Designing an antibody Fv against a DUF2249 domain-containing protein

Target, a DUF2249 domain-containing protein from Verrucomicrobiota (possibly a single domain of it): MIEHGFTIDVRGLEPPQPMVRILEKLASMPKGSVLKAHTDRRPVHLLDILNMRGFTATTEEQPDGSFITTIRC

Starting Fv, with the heavy chain (HC) and light chain (LC) each numbered sequentially: VH: QVQLQQSGPELVRPGASVKMSCKASGYTRTSQVIHWVKQRPGQALEWIGMIIIVIEFATLNQKFRGKATLNVDKSSNTAYMQLSSLTSEDSAVYYCARHGDKGHYWGQGTTLTVSS VL: DIQMTQSPASLSASVGETVTITCRASENIRKWLTWYQQKQGKSPQLLVYNAKKLAEGVPSRFSGSGSGTQFSLKINSLQPEDFGGYFCQHRYDLPLTFGGGTKLEVK

Structure prediction before any mutation:
């Protein structure tokens, strides 16, 4: 366990708070860390922002219809 | 208690720029987003954009790219909006609004009049 | 962009009456609709968020309903302080957009 792994659950929050909380969490994390973010829906705007800023991100739909996005700094 | 205090009214000429401020006081939460909204009489309100204070990240409504610029001074907890190349269409009341987990707070508004 | 169509644009009613204001979204916005009240010359104030949840301090005579594309704000037993402006806003996607507003006037 040499990589810092973090999670955040932002389901149920009024938009745009899910994106805001994820971006704030990312900014507070050590470089090389991994964040798993749990959202109610596919976070299209967040993914666009992350892609433009050079982050690696992948999103996986969960059985209950929610989404987990794995973000590497 | 959180309050948003906006800068005073502005009277400017076409072609100029203006910078208005929105100072948050009583702030105790880390997740703070300042939204900016334009209100002209007889028209729907328009969302200009938002800025996330802690990380100084702004995003704009595409309609306002090239018109508005959002910034923040974290040390004074003050958000700024600059409007450039002013025309009469920019005459409006501009609000800042804070969106938190359980509350939305609006500043008192800044009236901008663009007059030749 | 998601358009919000609000109706009616103006509405006259008497104290004690029940009124309903509606907003239609051009796309499915699930529950992410917010209602505001704005008195003449004042800042907007939050009434309802997540389509149906009353903001703190808002009287129970206000209620929100709907999901998807059709939403309503109902005001039971109007009080003198309820006259003024009302508008909806979706928060589903960027840009955030507003309904055109409703002016509620005393008859």
């Amino acid at each position: 366990m040499i990589e810092h792994g973090f999670t955040i659950d932002v389901r149920g929050l009024e938009p745009p708070q899910p994106m805001v909380r994820i971006l704030e969490k990312l900014a507070s994390m050590p470089k090389g860390s991994v964040l798993k973010a749990h959202t109610d829906r596919r976070p299209v705007h967040l993914l666009d922002i992350l892609n433009m800023r050079g982050f690696t991100a992948t999103t996986e739909e969960q059985p209950d219809g929610s989404f987990i996005t794995t973000i590497r700094c | 208690q959180v309050q948003l205090q906006q800068s005073g009214p502005e009277l400017v000429r076409p072609g100029a720029s203006v910078k208005m401020s929105c100072k948050a006081s009583g702030y105790t939460r880390t997740s703070q987003v300042i939204h900016w909204v334009k209100q002209r009489p007889g028209q729907a309100l328009e969302w200009i954009g938002m800025i996330i204070i802690v990380i100084e990240f702004a995003t704009l409504n595409q309609k306002f790219r090239g018109k508005a610029t959002l910034n923040v001074d974290k040390s004074s907890n003050t958000a700024y909006m600059q409007l450039s190349s002013l025309t009469s269409e920019d005459s409006a009341v501009y609000y800042c609004a804070r969106h938190g987990d359980k509350g939305h707070y609006w500043g008192q508004g800044t009236t901008l009049t663009v007059s030749s | 962009d998601i358009q919000m169509t609000q109706s009616p644009a103006s509405l006259s009613a008497s104290v004690g009456e029940t009124v309903t204001i509606t907003c239609r979204a051009s796309e499915n916005i699930r529950k992410w609709l917010t209602w505001y009240q704005q008195k003449q010359g004042k800042s907007p104030q939050l009434l309802v968020y997540n389509a149906k949840k009353l903001a703190e301090g808002v009287p129970s005579r206000f209620s929100g309903s709907g999901s998807g594309t059709q939403f309503s704000l109902k005001i039971n037993s109007l009080q003198p302080e309820d006259f003024g402006g009302y508008f909806c806003q979706h928060r589903y996607d960027l840009p955030l957009t507003f309904g055109g507003g409703t002016k509620l006037e005393v008859k």

All structures here were computed rather than measured, so every effect on binding is a prediction.

1. With HC T30E + HC S31Q + LC L94N applied, predicted binding was maintained, and the starting design remained the current lead. In CDR-H1, HC Ser31 had hydrogen-bonded to target Glu24, which Gln31 only grazed. HC Glu30 and LC Asn94 lost their predecessors' faint contacts with target Glu24 and His45. New contacts may have compensated: HC Ile55 met target Arg53, and LC Asn50 hydrogen-bonded to the backbone of target Gly12.

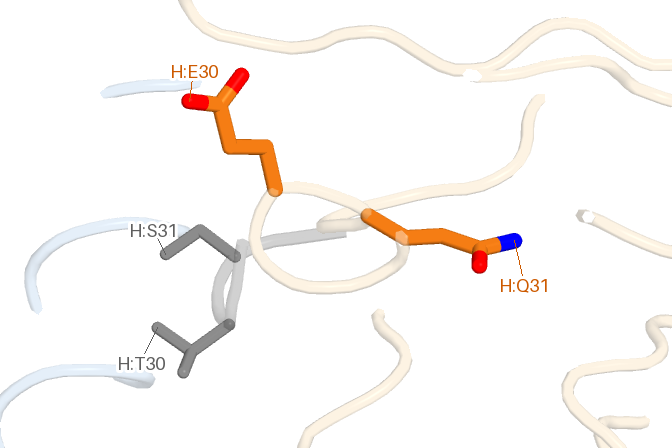
HC S31Q + HC T30E, with the old binder laid onto the new pose, old side chains gray and new ones orange; target residues, otherwise blue, are too distant to be drawn. Throughout, dashed lines are the polar contacts of just the one model drawn; the discussion ignores those that don't recur across predictions.

2. Binding was modelled for LC Y92R, which neither helped nor hurt, so the current lead stood. LC Tyr92 in CDR-L3 had rested against target Arg41 and made a backbone hydrogen bond to it. Arginine kept that bond but gave up the packing and brought like charges together, apparently at little net cost.

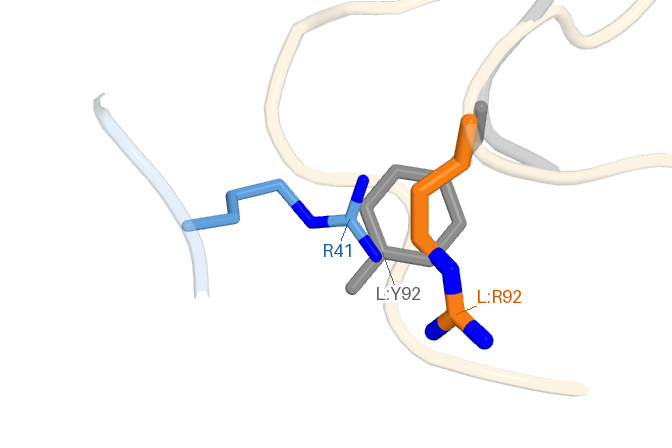
LC Y92R beside target Arg41.

3. When HC T30V + HC I55R + LC Y49L was introduced, the computed verdict was severe impairment, and the set was discarded. HC Ile55 in CDR-H2 had packed against target Leu23, while HC Thr30 and the framework residue LC Tyr49 had only brushed target Glu24 and Glu14. The variant could not be placed reliably on the target, so its contacts were unknown. A long, charged side chain at a hydrophobic contact was a plausible cause, but it was not tested alone.

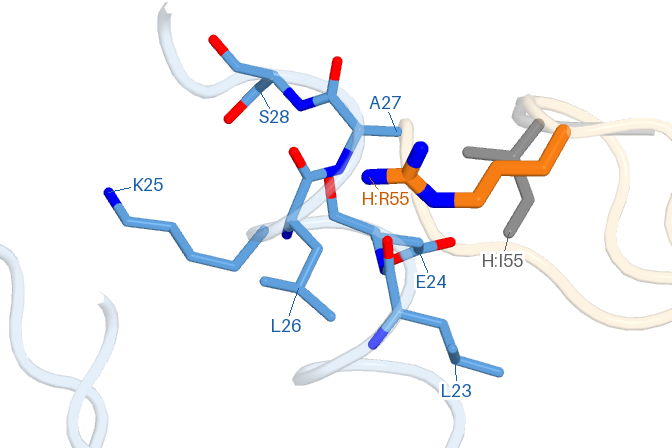
HC I55R, with the variant laid onto the earlier design's pose, near target Leu23, Glu24, Lys25, Leu26, Ala27 and Ser28.

4. With HC G100E applied, predicted binding was enhanced, and this variant became the current lead. HC Gly100 in CDR-H3 had made no persistent contact, and glutamate only just reached target Gln17. Elsewhere, LC Arg30 gained packing against target Arg41. These modest changes did not clearly explain the gain.

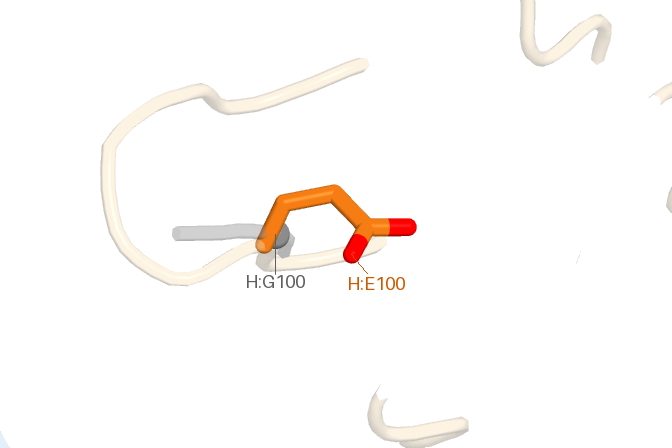
HC G100E, with no target residue near enough to be drawn.

5. Binding was modelled for HC I55S, which hurt it, so isoleucine stayed. HC Ile55 had packed against target Leu23 and Arg53, with a backbone hydrogen bond to the latter. Serine kept only a faint touch on Arg53, although HC Phe57 now packed against that target residue. A small polar side chain probably covered too little of this helical surface.

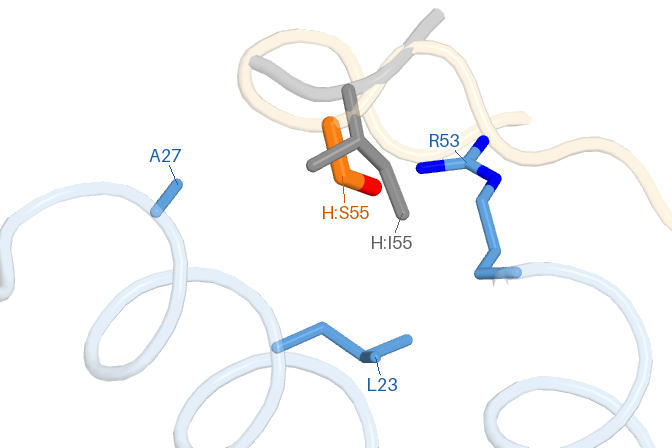
HC I55S with target Leu23, Ala27 and Arg53.

6. When HC S31Q + HC D101E + LC Y92T was introduced, the predicted verdict was impairment, and none was kept. HC Ser31 had hydrogen-bonded to target Gln17 and Glu24; glutamine instead packed against target Arg21 and Glu24, with a hydrogen bond to the former and a backbone hydrogen bond to the latter. In CDR-H3, HC Glu101 lost the aspartate's salt bridge to target Arg21 and hydrogen bond to Gln17, despite carrying the same charge. LC Thr92 kept the backbone bond to target Arg41 but not the packing. Any of these changes could have contributed.

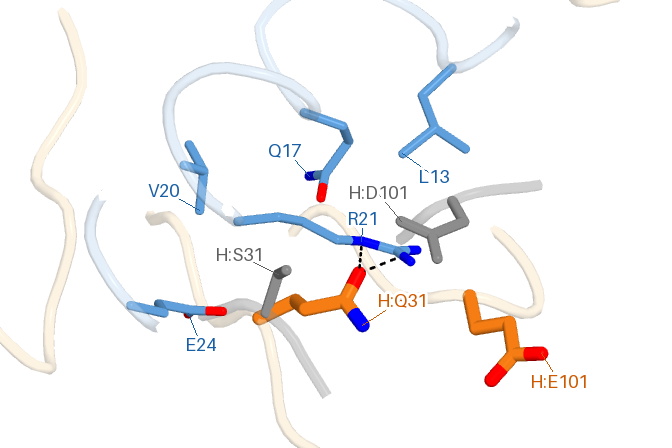
HC S31Q + HC D101E with target Leu13, Gln17, Val20, Arg21 and Glu24.

7. With HC H35V + HC V54H + LC R91Y applied, predicted binding was reduced, and the current lead stood. The shorter HC Val35 in CDR-H1 lost histidine's packing against target Pro16, and HC His54 in CDR-H2 only skimmed target Glu24, where valine had packed. In CDR-L3, LC Arg91 had formed a salt bridge with target Glu14 and a hydrogen bond to the backbone of target Pro15; tyrosine simply lay against both. HC Ile55 and Phe57 gained packing, but hydrogen bonds from HC His104 and LC Thr34 to target Glu14, and from HC Gln32 to target Glu24, disappeared. No single substitution could be blamed.

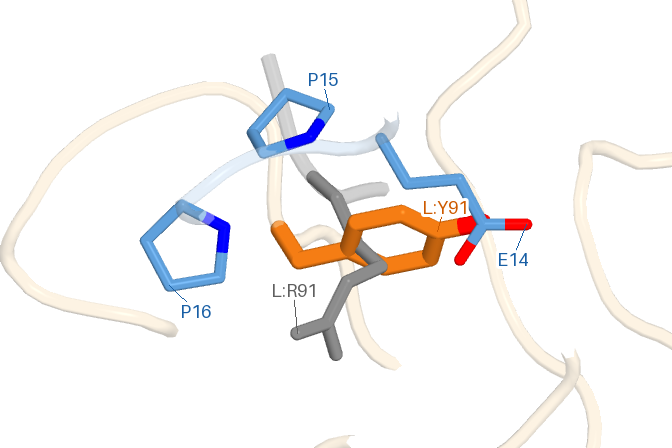
LC R91Y with target Glu14, Pro15 and Pro16.

8. Binding was modelled for LC R91H, which neither helped nor hurt and was not adopted. Histidine made only glancing contact with target Glu14 and Pro15, giving up arginine's salt bridge and hydrogen bond. The bonds from HC Gln32 to target Glu24 and from LC Thr34 to target Glu14 also vanished. The salt bridge thus seemed to offer little net benefit, perhaps because charged groups must shed water to pair.

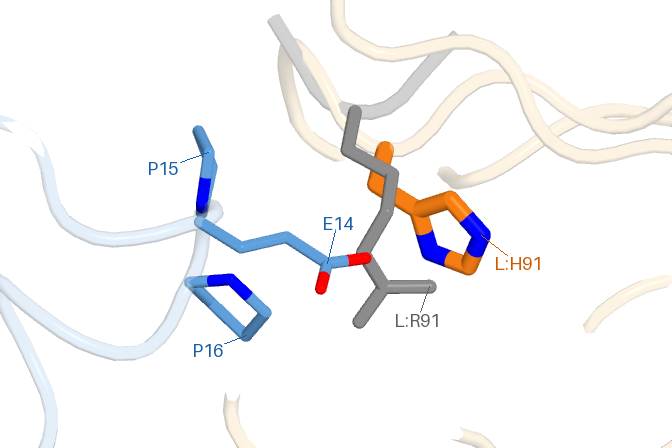
LC R91H with target Glu14, Pro15 and Pro16.

9. When LC R91N was introduced, the computed verdict was improvement, and the variant became the current lead. Asparagine replaced the salt bridge to target Glu14 with a hydrogen bond and preserved the bond to the backbone of target Pro15. The HC Gln32 and LC Thr34 bonds were again lost. A neutral residue that still engaged the target may have been easier to bury than arginine.

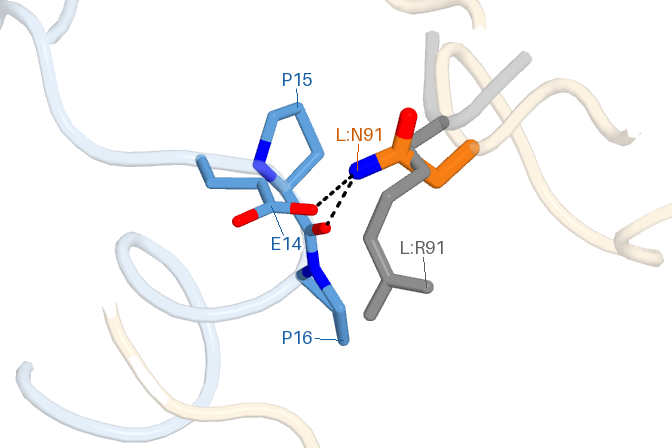
LC R91N with target Glu14, Pro15 and Pro16.

10. With HC F57P applied, predicted binding was reduced, so phenylalanine stayed. Its ring in CDR-H2 had lain against target Ile49 and Arg53, whereas proline scarcely reached Arg53. New packing between HC Ile55 and target Arg53 did not make up the difference. Lost hydrophobic contact was the likely cause, though proline may also have strained the backbone.

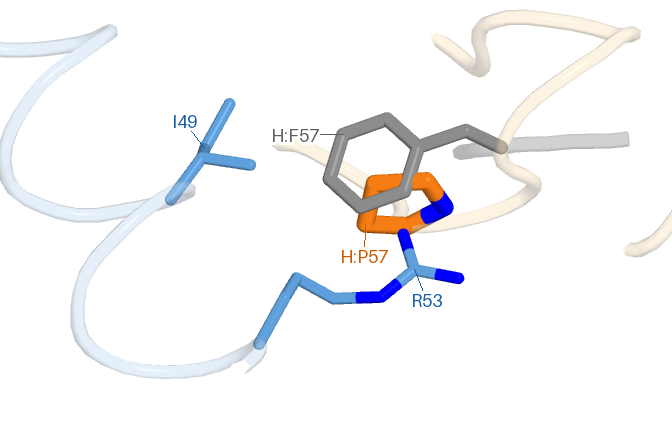
HC F57P with target Ile49 and Arg53.

11. Binding was modelled for LC Y92W, which made no appreciable difference, and tyrosine was retained. Tryptophan reproduced both the backbone hydrogen bond and the packing with target Arg41. Its larger ring found no additional partner.

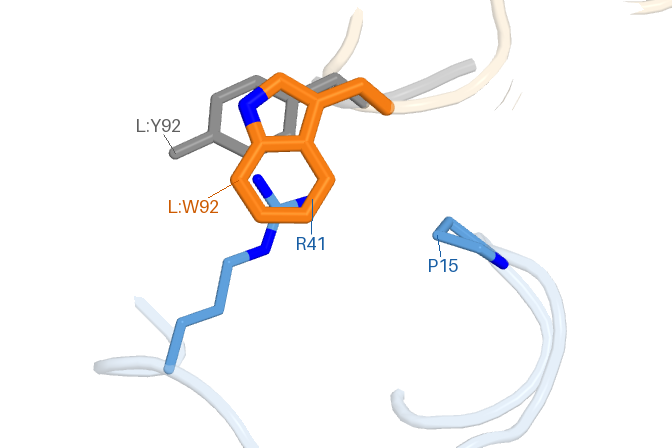
LC Y92W with target Pro15 and Arg41.

12. When HC I55T was introduced, the predicted verdict was no change, and the current lead stood. Threonine packed against target Glu24 instead of Leu23, while HC Ile52 took over the Leu23 contact. Since serine had fared worse here, the branched side chain shared by threonine and isoleucine may have supplied the necessary bulk.

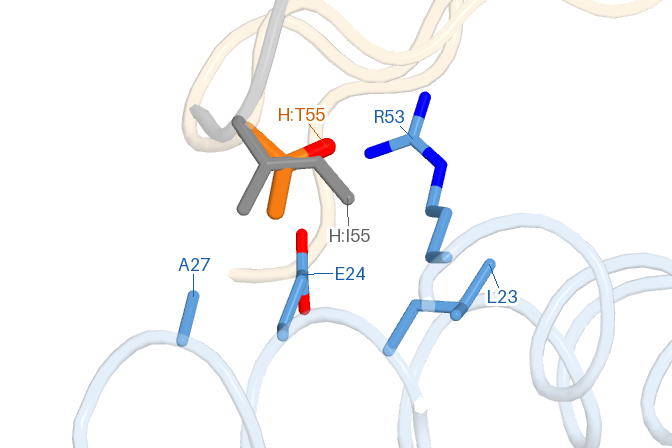
HC I55T with target Leu23, Glu24, Ala27 and Arg53.

13. With HC T30M applied, predicted binding was maintained, and the substitution was not carried forward. HC Thr30 had only brushed target Gln17 and Arg21, and methionine found no lasting contact. This CDR-H1 position appeared peripheral to the interface.

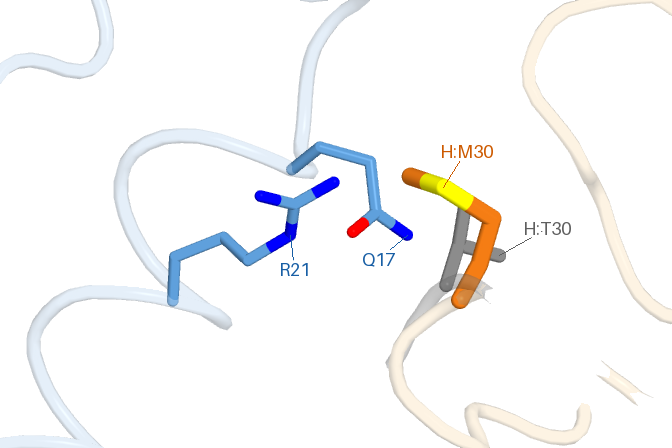
HC T30M with target Gln17 and Arg21.

14. Binding was modelled for HC E100W, which neither helped nor hurt, so glutamate stayed. Neither side chain held a stable contact with the target, although LC Trp32 lost its packing against target Leu13. That such different residues performed alike suggested that the gain in trial 4 came from replacing a flexible glycine rather than from adding a charge.

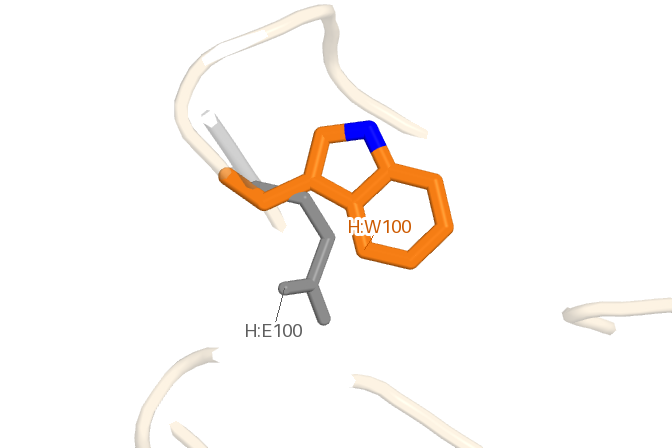
HC E100W, with no target residue near enough to be drawn.

15. When LC Y92H was introduced, the computed verdict was no change, and tyrosine again stayed. Histidine kept the packing and backbone bond with target Arg41 and added a further hydrogen bond to it. LC Asp93 exchanged its hydrogen bond to target His45 for a salt bridge with target Arg41, and LC Trp32 no longer packed against target Leu13. Gains and losses seemed to cancel.

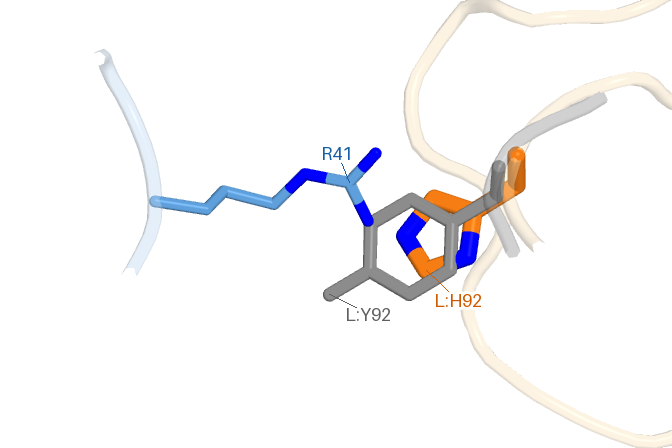
LC Y92H beside target Arg41.

16. With LC N91F applied, predicted binding was enhanced, making this variant the current lead. Phenylalanine gave up asparagine's hydrogen bonds to target Glu14 and the Pro15 backbone and packed against Glu14 instead. Glutamate has a nonpolar stem as well as a charged tip, and covering it may have been worth more than those bonds. The similar tyrosine in trial 7 had come with other substitutions, so that result had not ruled out a ring here.

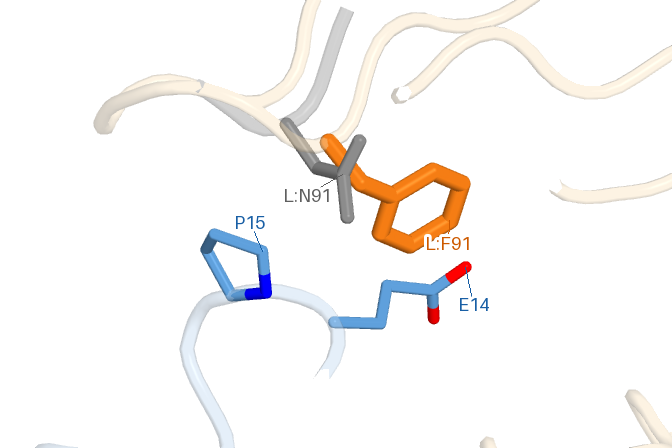
LC N91F with target Glu14 and Pro15.

17. Binding was modelled for HC D101S + LC L94F + LC L96F, which helped, and all three entered the current lead. In CDR-L3, LC Leu94 and Leu96 had only grazed target His45 and Pro16, respectively. LC Phe94 now packed against target Pro16, Met19 and His45, and LC Phe96 against Pro16. HC Ser101 lost the aspartate's salt bridge with target Arg21. The larger rings plausibly filled space around the proline, though the contribution of each substitution was not isolated.

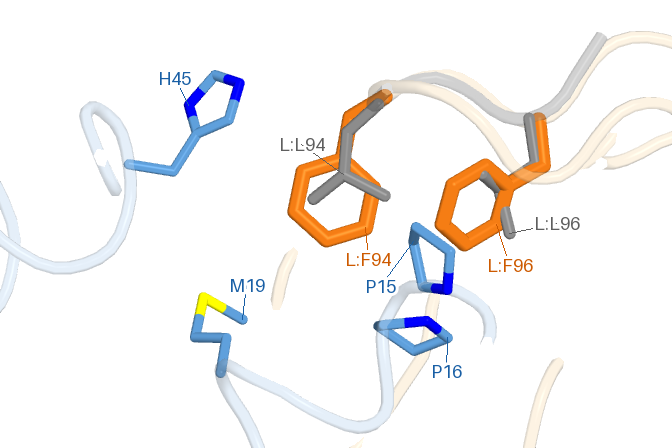
LC L94F + LC L96F with target Pro15, Pro16, Met19 and His45.

18. When HC I52V + LC Y92V + LC F94M was introduced, the predicted verdict was impairment, and the set was discarded. HC Val52 in CDR-H2 still packed against target Val20. LC Val92 kept only the backbone bond to target Arg41, and LC Met94 retained target His45 but lost Pro16 and Met19. LC Arg30 also stopped packing against target Arg41, while LC Asp93 switched from target His45 to a salt bridge with Arg41. Loss of aromatic packing was a reasonable explanation, but the substitutions were not separated.

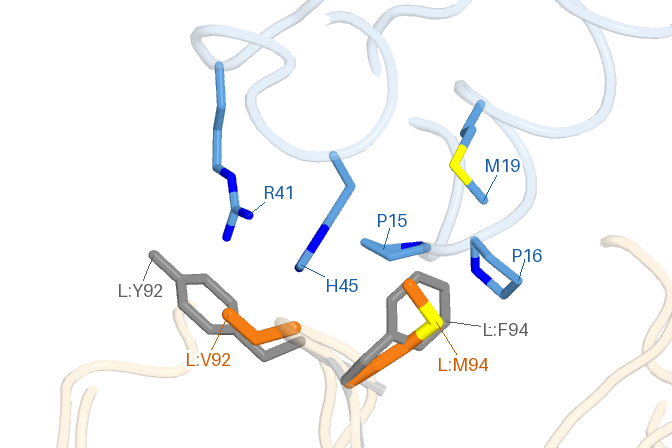
LC F94M + LC Y92V with target Pro15, Pro16, Met19, Arg41 and His45.

The best design overall came from trial 17 and was predicted to bind far better than the start, with a confidently modelled interface. It carried HC G100E + HC D101S + LC R91F + LC L94F + LC L96F.

Final sequence: VH: QVQLQQSGPELVRPGASVKMSCKASGYTRTSQVIHWVKQRPGQALEWIGMIIIVIEFATLNQKFRGKATLNVDKSSNTAYMQLSSLTSEDSAVYYCARHESKGHYWGQGTTLTVSS VL: DIQMTQSPASLSASVGETVTITCRASENIRKWLTWYQQKQGKSPQLLVYNAKKLAEGVPSRFSGSGSGTQFSLKINSLQPEDFGGYFCQHFYDFPFTFGGGTKLEVK

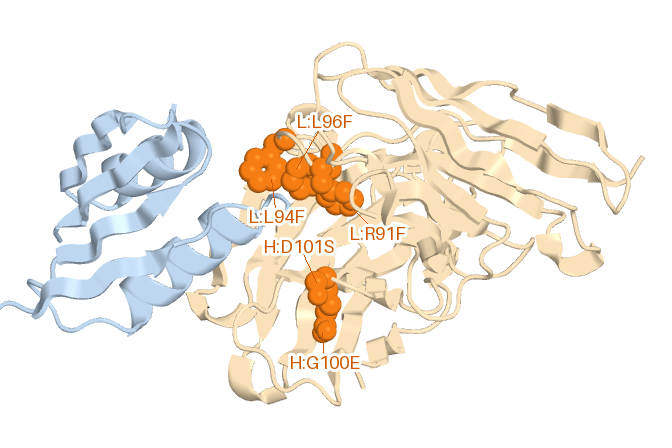
The whole final complex, with the target pale blue, the binder pale orange and the side chains that differ from the start as orange spheres.

Against this target, the predictions favored aromatic and hydrophobic packing around the loop from Leu13 to Pro16. LC Trp32 and Phe91 covered target Glu14, while HC His35, HC Met50, LC Phe94 and LC Phe96 gathered around target Pro16. Nonpolar side chains also carried the contacts along the helices: HC Val33 and Ile52 against target Val20, HC Ile55 against target Leu23, and HC Phe57 against target Ile49. HC position 55 did best with isoleucine or threonine.

The polar contacts that remained were a hydrogen bond from LC Asp93 to target His45 and a backbone bond from LC position 92 to target Arg41. Tyrosine, tryptophan, histidine and arginine served about equally at that position. HC position 100 appeared to prefer a residue other than glycine, even without a steady contact.

The predictions disfavored serine at HC 55 and proline at HC 57. Arginine at HC 55, valine at HC 35, small branched residues at LC 92 and methionine at LC 94 also warranted caution, although each appeared only in combination. Salt bridges to target Glu14 and Arg21 were dispensable in the models, which on the whole favored close packing over charge pairing.